# Side-chain recognition between a nanobody and a DUF2442 domain-containing protein

The target is a DUF2442 domain-containing protein: MYPSVIKVTAETDYQIVVEFDNKESGILDLKPYLTVGVFRKLADPAVFNTVKVSFDTVEWANGVDLDPEFIYDKCIKKQSGQRLEGGVSLS

The starting nanobody, numbered sequentially along its chain, is: EVQLLESGGGEVQPGGSLRLSCAASGFTVSSDSMSWYRQAPGKQREWVSVINPDGTTLYAESVKGRFTISRDNAKNTLYLQMSSLRAEDTAVYYCVRIIENIDGTRVSFIEYWGQGTLVTVKP

Here is the predicted structure of the unmutated complex.
Amino acid sequence: MYPSVIKVTAETDYQIVVEFDNKESGILDLKPYLTVGVFRKLADPAVFNTVKVSFDTVEWANGVDLDPEFIYDKCIKKQSGQRLEGGVSLS
Amino acid sequence: EVQLLESGGGEVQPGGSLRLSCAASGFTVSSDSMSWYRQAPGKQREWVSVINPDGTTLYAESVKGRFTISRDNAKNTLYLQMSSLRAEDTAVYYCVRIIENIDGTRVSFIEYWGQGTLVTVKP
């Protein structure tokens, strides 16, 4: 079973910083996917910046969410983001 | 049956230009989102550019204004026109097919990768 997302922050240049319930965190660059299908609507920064945690993953205001397995598999894990305690919020 | 074959790599001087090609088979390049990635020696893979079926394009900030992604649907071929090349553009360049997988509102992506073509920009 893949870890659940427990925190997400929109960053510049269509990146999100995510924290997982297994104490890992990382950065996911969404630029490769912004022109693909329904995900195209996220290219608007006003929509992209609405990202929030939803259930075990992330969701945008237009109702799109991501597969948590995809997030975990594609996320570049940060060494400083692996903590047993809460991290810095950038929201 | 899906095959992606990159070509057009080589050595070039700084400021020079190259055009990379990706011949596709087993699918139609205009039906799916197509990307270029690159990997410099000792570094992680870096996304470069994408073109989706309706022709919308996006670029990594590091290449914006210098690189152009395009396709020729009659030849079933994806291109990356590179200009104003710099030493930091030295990398193996990969052609990548991206398929969106939707289950309700939940989205994931499946990626098919080519073998890569080497671009070397001399210092």
């Amino acid at each position: 079973m893949y870890p659940s997302v427990i925190k997400v922050t929109a960053e510049t240049d269509y990146q999100i910083v995510v924290e997982f319930d297994n104490k890992e965190s990382g950065i996911l660059d969404l630029k490769p996917y912004l022109t693909v299908g329904v995900f195209r609507k996220l290219a608007d920064p006003a929509v992209f910046n609405t990202v929030k945690v939803s259930f075990d993953t992330v969701e945008w205001a237009n109702g799109v969410d991501l597969d948590p397995e995809f997030i975990y598999d594609k996320c570049i894990k940060k060494q400083s983001g692996q903590r047993l305690e809460g991290g810095v919020s950038l929201s | 049956e899906v095959q992606l074959l990159e070509s057009g790599g080589g050595e070039v001087q700084p400021g020079g230009s190259l055009r990379l090609s990706c011949a596709a088979s087993g699918f139609t390049v205009s039906s799916d989102s197509m990307s270029w990635y690159r990997q410099a020696p000792g570094k992680q893979r870096e996304w470069v550019s994408v073109i989706n079926p309706d022709g919308t394009t996006l670029y990594a900030e590091s290449v914006k204004g210098r690189f152009t992604i395009s396709r020729d649907n009659a030849k079933n071929t994806l291109y990356l026109q590179m200009s104003s090349l710099r030493a930091e553009d030295t990398a193996v360049y990969y052609c990548v097919r991206i398929i969106e997988n939707i289950d309700g509102t939940r989205v994931s992506f499946i990626e098919y990768w080519g073998q890569g073509t080497l671009v070397t920009v001399k210092p």

Every structure and every effect on binding described here comes from computation rather than experiment.

## Round 1: Ser108 to Arg

Swapping Ser108 to Arg in the nanobody's CDR3 leaves predicted binding about the same. Serine rests against the target's Asp67 and Phe70, whereas arginine keeps only Asp67 and forms no salt bridge with it, despite the opposite charge. The starting design remains the parent, the running best on which the next swap is made.

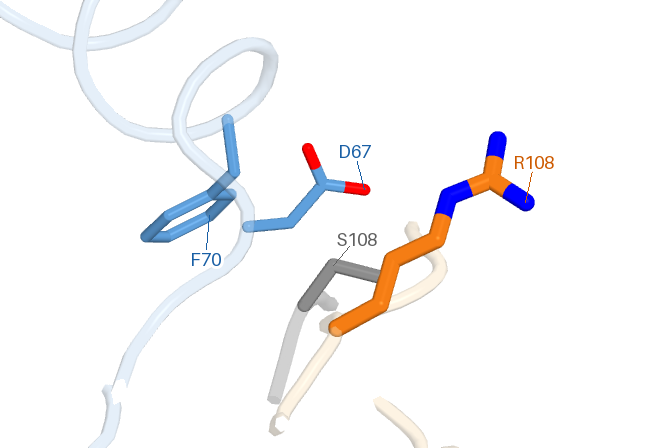
Ser108 to Arg is shown with the old side chain in gray, the new one in orange, and target residues Asp67 and Phe70 in blue. These views use one predicted model apiece and draw its polar contacts as dashes; some don't hold up in repeat predictions, and the text doesn't count them.

## Round 2: Thr56 to Ile

Thr56 to Ile, in CDR2, is predicted to boost binding. Threonine only grazes the target's Thr35 and Arg40, and isoleucine grazes Thr35 alone. A more hydrophobic side chain may suit this edge of the interface, but such faint contacts do not explain the gain. The variant becomes the parent.

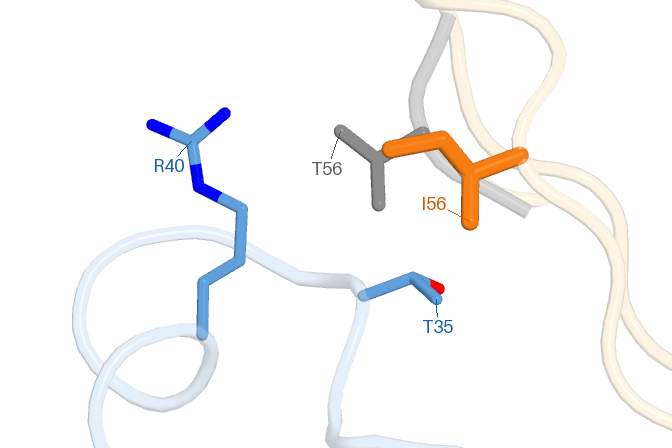
Thr56 to Ile is shown with target residues Thr35 and Arg40.

## Round 3: Val50 to Asp, Glu100 to His, Arg106 to Tyr

With Val50 to Asp in CDR2, plus Glu100 to His and Arg106 to Tyr in CDR3, the design ranks far worse. In the parent, Val50 lies near the target's Lys31, Pro32 and Thr35, Glu100 hydrogen-bonds to the backbone of target Val38, and Arg106 forms salt bridges with target Asp56 and Asp65. The variant cannot be placed reliably on the target, so its contacts are unknown and no single swap can be blamed. The parent stays.

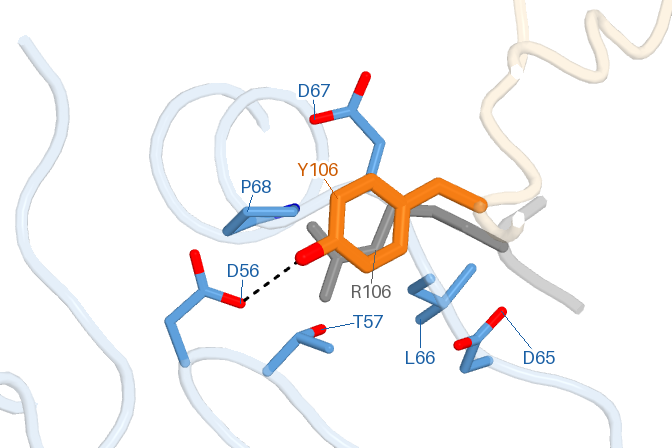
Arg106 to Tyr is shown with target residues Asp56, Thr57 and Asp65 through Pro68.

## Round 4: Ser33 to Gly, Leu58 to Val, Arg106 to Thr

Ser33 to Gly in CDR1, Leu58 to Val in CDR2 and Arg106 to Thr in CDR3 together leave the ranking essentially unchanged. Position 33 is marginal either way, and valine gives up leucine's packing against the target's Lys31, Leu34 and Thr35. Thr106 loses the salt bridges but still hydrogen-bonds to target Asp65, which suggests that arginine's charge is dispensable in this combination. The swaps are not kept.

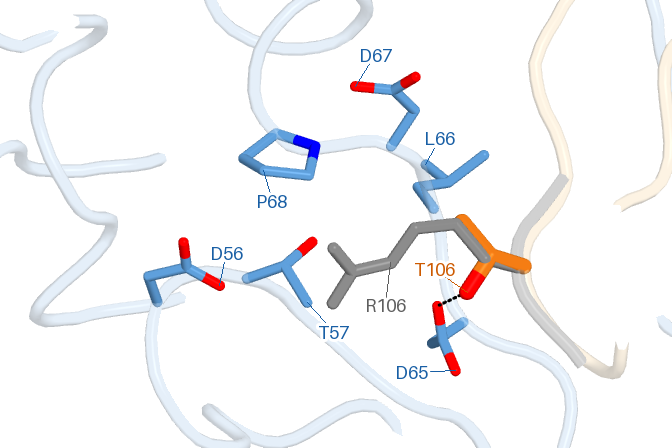
Arg106 to Thr appears beside target residues including Asp56, Asp65 and Asp67.

## Round 5: Ser33 to Gln, Ile102 to Val, Arg106 to Lys

When Ser33 to Gln in CDR1 joins Ile102 to Val and Arg106 to Lys in CDR3, predicted binding is weaker. Gln33 gains hydrogen bonds to the target's Thr35 and Pro32 backbone, but the shorter Val102 hardly reaches target Val38. Lys106, though still positive, retains only a backbone hydrogen bond to target Asp65, losing arginine's salt bridges and packing. The CDR3 losses plausibly outweigh the CDR1 gains, and the parent stands.

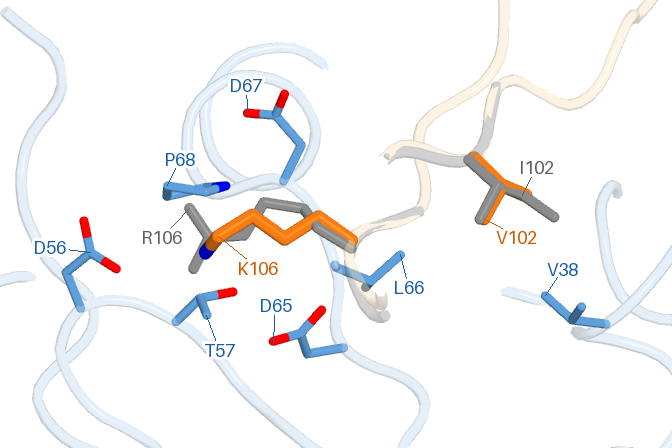
Arg106 to Lys and Ile102 to Val are shown with target residues including Val38, Asp56 and Asp65.

## Round 6: Phe109 to His

Phe109 to His, in CDR3, is predicted to diminish binding. Phenylalanine sits in a hydrophobic cluster formed by the target's Tyr33, Val36, Phe39 and Phe70. Histidine keeps the aromatic neighbors but loses Val36, and its smaller, more polar ring is probably a poorer match for these surroundings. Phe109 is retained.

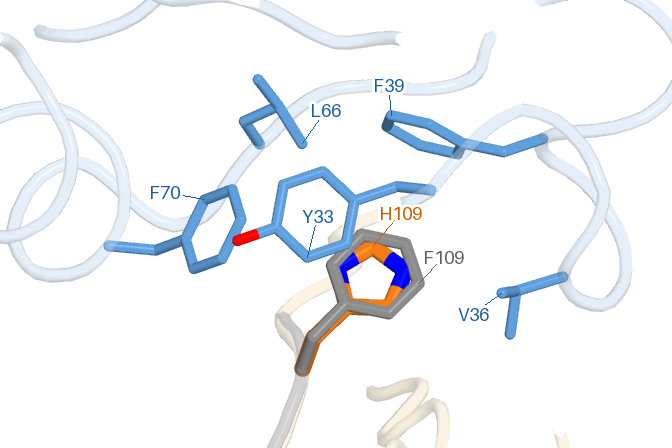
Phe109 to His is shown among target residues Tyr33, Val36, Phe39, Leu66 and Phe70.

## Round 7: Asp54 to Trp, Thr105 to Ser, Glu111 to Ile

The combination of Asp54 to Trp in CDR2 with Thr105 to Ser and Glu111 to Ile in CDR3 ranks worse. Trp54 lies against the target's Arg40 where aspartate forms a salt bridge. Ser105 loses threonine's hydrogen bonds to target Asp65, including the link between backbones. Ile111 touches target Tyr33 but can neither hydrogen-bond to it nor pair with target Lys74 as glutamate does. Each swap removes polar interactions, so any could contribute, and none is kept.

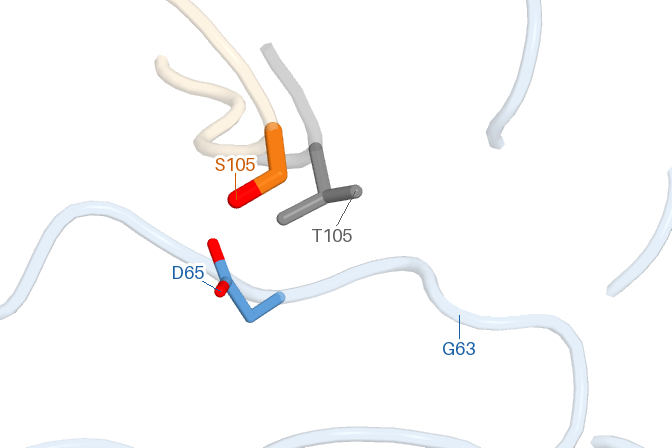
Thr105 to Ser is shown with target residues Gly63 and Asp65.

## Round 8: Glu100 to Tyr, Ile102 to Leu, Ser108 to Ala

After the CDR3 swaps Glu100 to Tyr, Ile102 to Leu and Ser108 to Ala, predicted binding is stronger. Tyr100 lacks glutamate's hydrogen bond to the target backbone but lies across the target's Val36, Gly37 and Val38, a nonpolar stretch that may suit a ring better than a charge. Leu102 only brushes target Val38, and Ala108 keeps target Asp67 while losing Phe70. Nearby, the nanobody's Val107 and Phe109 gain contact with target Leu66. The credit cannot be divided here, and all three swaps enter the parent.

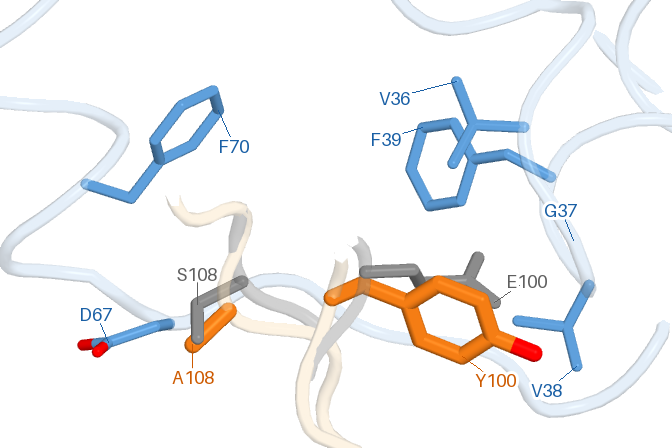
Glu100 to Tyr and Ser108 to Ala are shown with target residues Val36 through Phe39, Asp67 and Phe70.

## Round 9: Tyr59 to Gln, Tyr100 to Val, Arg106 to Tyr

Tyr59 to Gln in CDR2, with Tyr100 to Val and Arg106 to Tyr in CDR3, is predicted to diminish binding greatly. Position 59 has no lasting contact in either form. Val100 reaches only Val36 of the target stretch that tyrosine covers. Tyr106 hydrogen-bonds to target Asp56 and packs broadly, but the salt bridges disappear, as do the hydrogen bonds from neighboring Thr105 to target Asp65. Both CDR3 swaps are plausible causes, and the parent is unchanged.

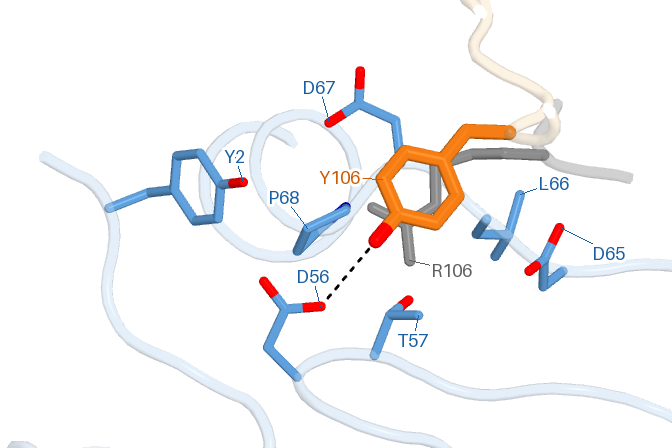
Arg106 to Tyr is shown with target residues including Tyr2, Asp56, Thr57 and Asp65.

## Round 10: Asp54 to Ser, Thr105 to Ala, Arg106 to Tyr

A design carrying Asp54 to Ser in CDR2 and Thr105 to Ala and Arg106 to Tyr in CDR3 ranks far worse. Ser54 loses the salt bridge to the target's Arg40, Ala105 loses the hydrogen bonds to target Asp65, and Tyr106 again trades salt bridges for a hydrogen bond to target Asp56. Tyrosine at 106 recurs in large losses, but always alongside other swaps, so its own share is uncertain. The variant is set aside.

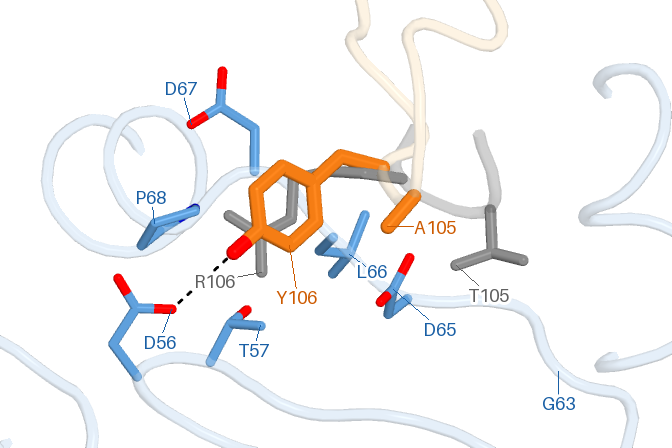
Arg106 to Tyr and Thr105 to Ala appear with target residues including Asp56, Gly63 and Asp65.

## Round 11: Phe109 to Tyr

With Phe109 to Tyr alone, predicted binding is much weaker. The parent's CDR3 ring nestles among the target's Tyr33, Val36, Phe39, Leu66 and Phe70. The added hydroxyl may crowd this pocket or be buried without a partner, although the variant yields no dependable structure in which to check either idea. Phenylalanine stays.

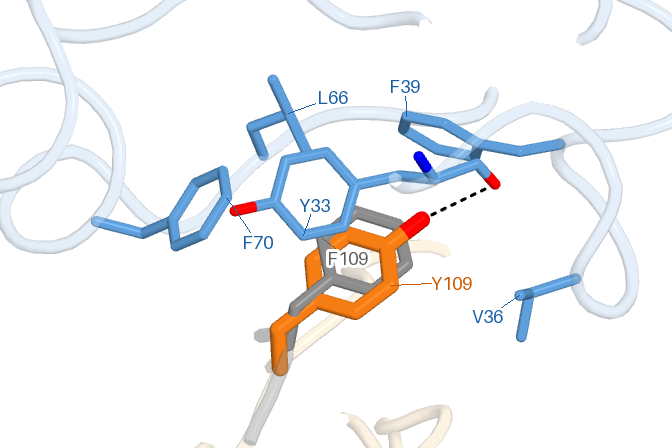
Phe109 to Tyr is shown among target residues Tyr33, Val36, Phe39, Leu66 and Phe70.

## Round 12: Tyr100 to Trp

Changing Tyr100 to Trp in CDR3 makes the design rank worse. Tryptophan covers the same target residues, Val36 through Val38. Farther along the loop, however, Val107 loses target Leu66 and Ala108 loses target Asp67, while Leu58 in CDR2 gains target Lys31. The bulkier ring may shift CDR3 without reaching any new partner itself. The parent keeps tyrosine.

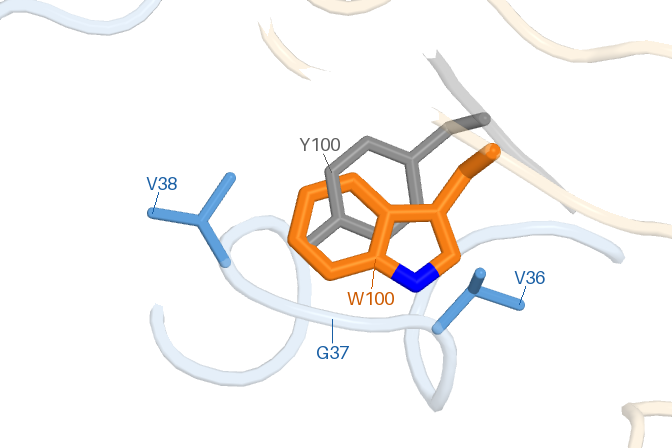
Tyr100 to Trp is shown with target residues Val36, Gly37 and Val38.

## Round 13: Asn101 to Leu

Asn101 to Leu, in CDR3, is predicted to boost binding. Neither residue makes a persistent contact with the target, so the effect is probably indirect, perhaps through the shape of the loop. On either side, Tyr100 gains a hydrogen bond to the backbone of target Val38 and Leu102 settles against that same valine. Framework Tyr37 also gains a hydrogen bond to target Lys74, though some packing against the target's Leu34, Val36 and Leu66 is lost. This design becomes the parent.

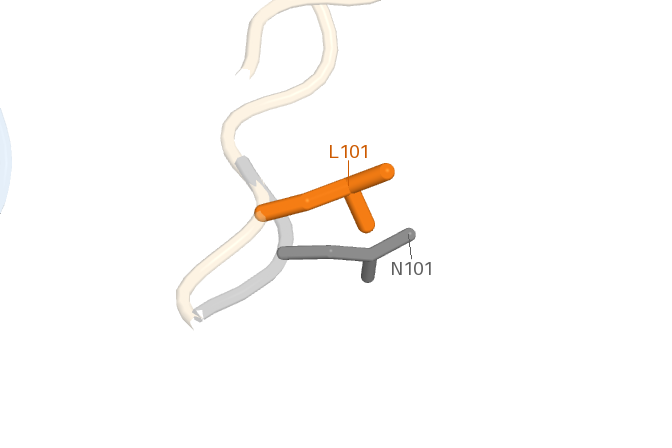
Asn101 to Leu is shown with no target residue near enough to be drawn.

## Round 14: Thr28 to Ala

Thr28 to Ala, in CDR1, has no appreciable effect on predicted binding. Neither side chain engages the target consistently, which fits the result. Elsewhere, the nanobody's Arg106 regains target Leu66, and its framework Arg45 approaches the similarly charged target Lys74. The swap is not carried forward.

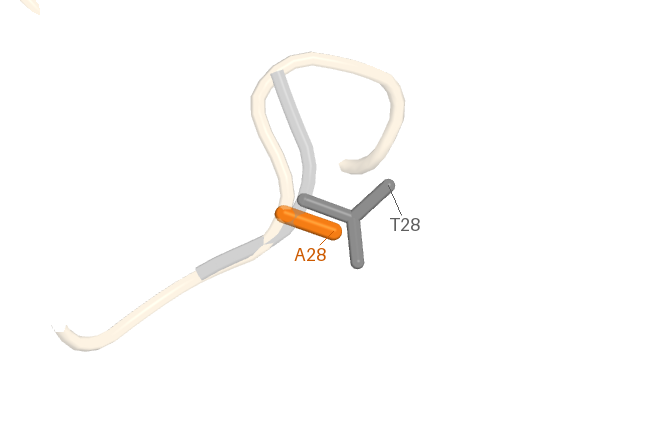
Thr28 to Ala is shown with no target residue within drawing range.

## Round 15: Tyr100 to Asn

Swapping Tyr100 to Asn in CDR3 gives far weaker predicted binding. Asparagine still touches the target's Val36 but loses Gly37 and the hydrogen bond to the Val38 backbone. The nanobody's Thr105 also loses a hydrogen bond to target Asp65. A small polar side chain seems unable to span the surface that tyrosine covers, and Tyr100 remains.

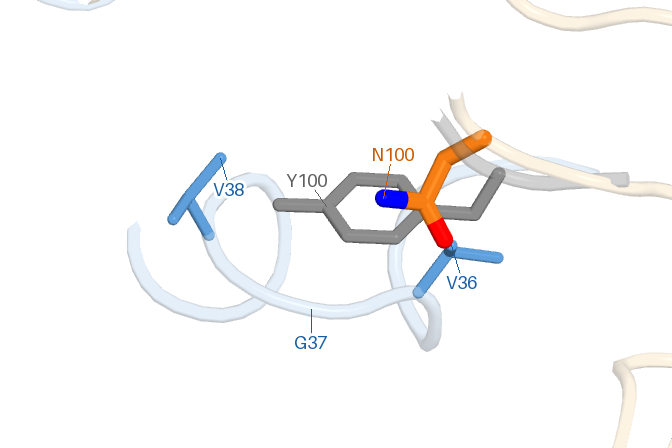
Tyr100 to Asn appears beside target residues Val36, Gly37 and Val38.

## Round 16: Phe109 to Met

The CDR3 swap Phe109 to Met ranks far worse than the parent. Like histidine, methionine keeps the target's Tyr33, Phe39 and Phe70 but loses Val36. The nanobody's Tyr100 picks up target Tyr33 and Phe39 while giving up Gly37 and its hydrogen bond to Val38. Hydrophobicity alone appears insufficient at 109, where a flat, rigid ring may also keep neighbors in place. The swap is dropped.

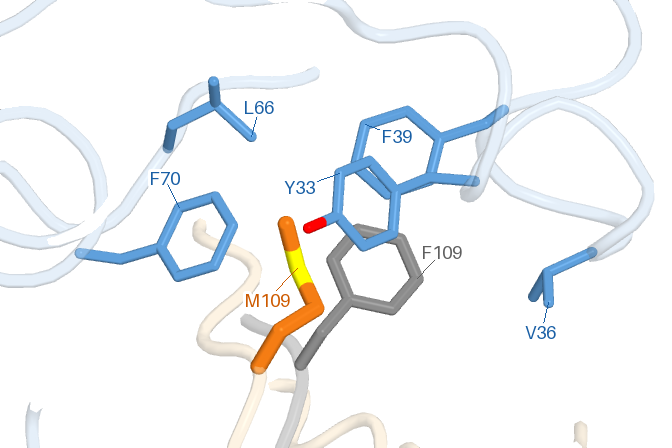
Phe109 to Met is shown among target residues Tyr33, Val36, Phe39, Leu66 and Phe70.

## Round 17: Glu111 to Leu

Glu111 to Leu, in CDR3, is predicted to diminish binding sharply. Glutamate hydrogen-bonds to the target's Tyr33 and forms a salt bridge with its Lys74. Leucine merely leans on Tyr33, and the hydrogen bond from framework Tyr37 to target Lys74 disappears too. The carboxylate probably organizes a small polar network that a hydrocarbon cannot sustain. Glu111 is kept.

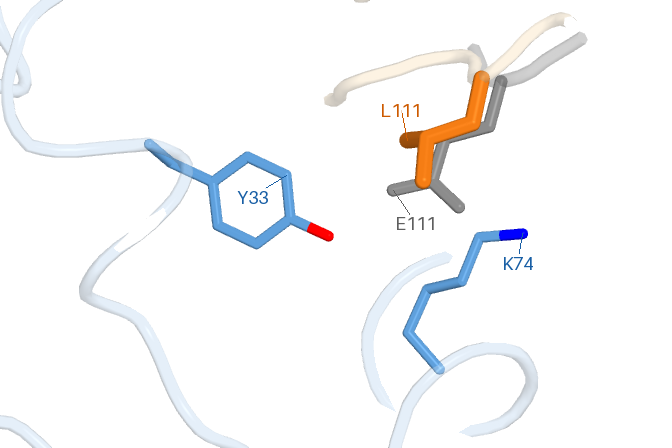
Glu111 to Leu is shown with target residues Tyr33 and Lys74.

## The resulting design

The best design is the one from round 13. It carries Thr56 to Ile, Glu100 to Tyr, Asn101 to Leu, Ile102 to Leu and Ser108 to Ala, ranks far better than the start, and has a confidently predicted interface.

Its sequence is: EVQLLESGGGEVQPGGSLRLSCAASGFTVSSDSMSWYRQAPGKQREWVSVINPDGITLYAESVKGRFTISRDNAKNTLYLQMSSLRAEDTAVYYCVRIIYLLDGTRVAFIEYWGQGTLVTVKP

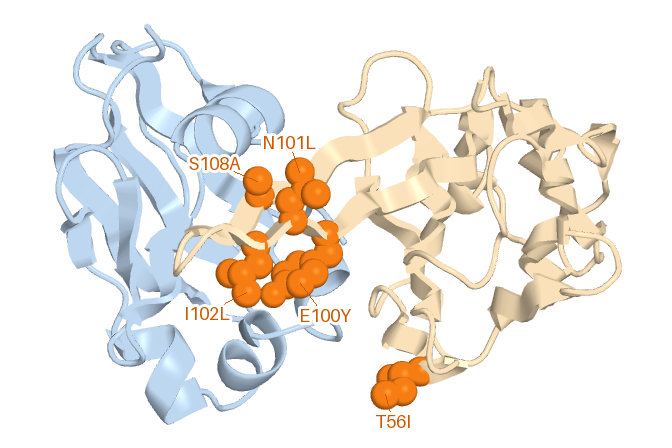
The whole final complex is shown with the target in pale blue, the nanobody in pale orange, and side chains that differ from the start as orange spheres.

## What this target wants from a binder

The predictions favor an interface carried mainly by CDR3. Position 109 prefers phenylalanine in the target's cluster of Tyr33, Val36, Phe39 and Phe70. Position 100 does best with tyrosine, which covers target Val36 and Gly37 and can hydrogen-bond to the Val38 backbone. Position 111 favors glutamate, matched to target Tyr33 and Lys74.

Between these anchors, the nanobody's Thr105 and Val107 pair backbone to backbone with the target strand around Asp65, and Arg106 adds a salt bridge to that aspartate, although threonine at 106 is tolerated in one combination. Framework Tyr37 and Trp47 lend support at the target's Lys74, Lys31 and Pro32, as do CDR2 Asn52 and Leu58 at target Thr35. The predictions also favor isoleucine at 56 and leucine at 101, despite little or no direct contact.

The clearest choices to avoid, each predicted to weaken binding on its own, are histidine, tyrosine or methionine at 109, asparagine or tryptophan at 100, and leucine at 111. Tyrosine at 106 and replacements of Thr105 or Asp54 also look unfavorable, but that evidence comes only from combined swaps.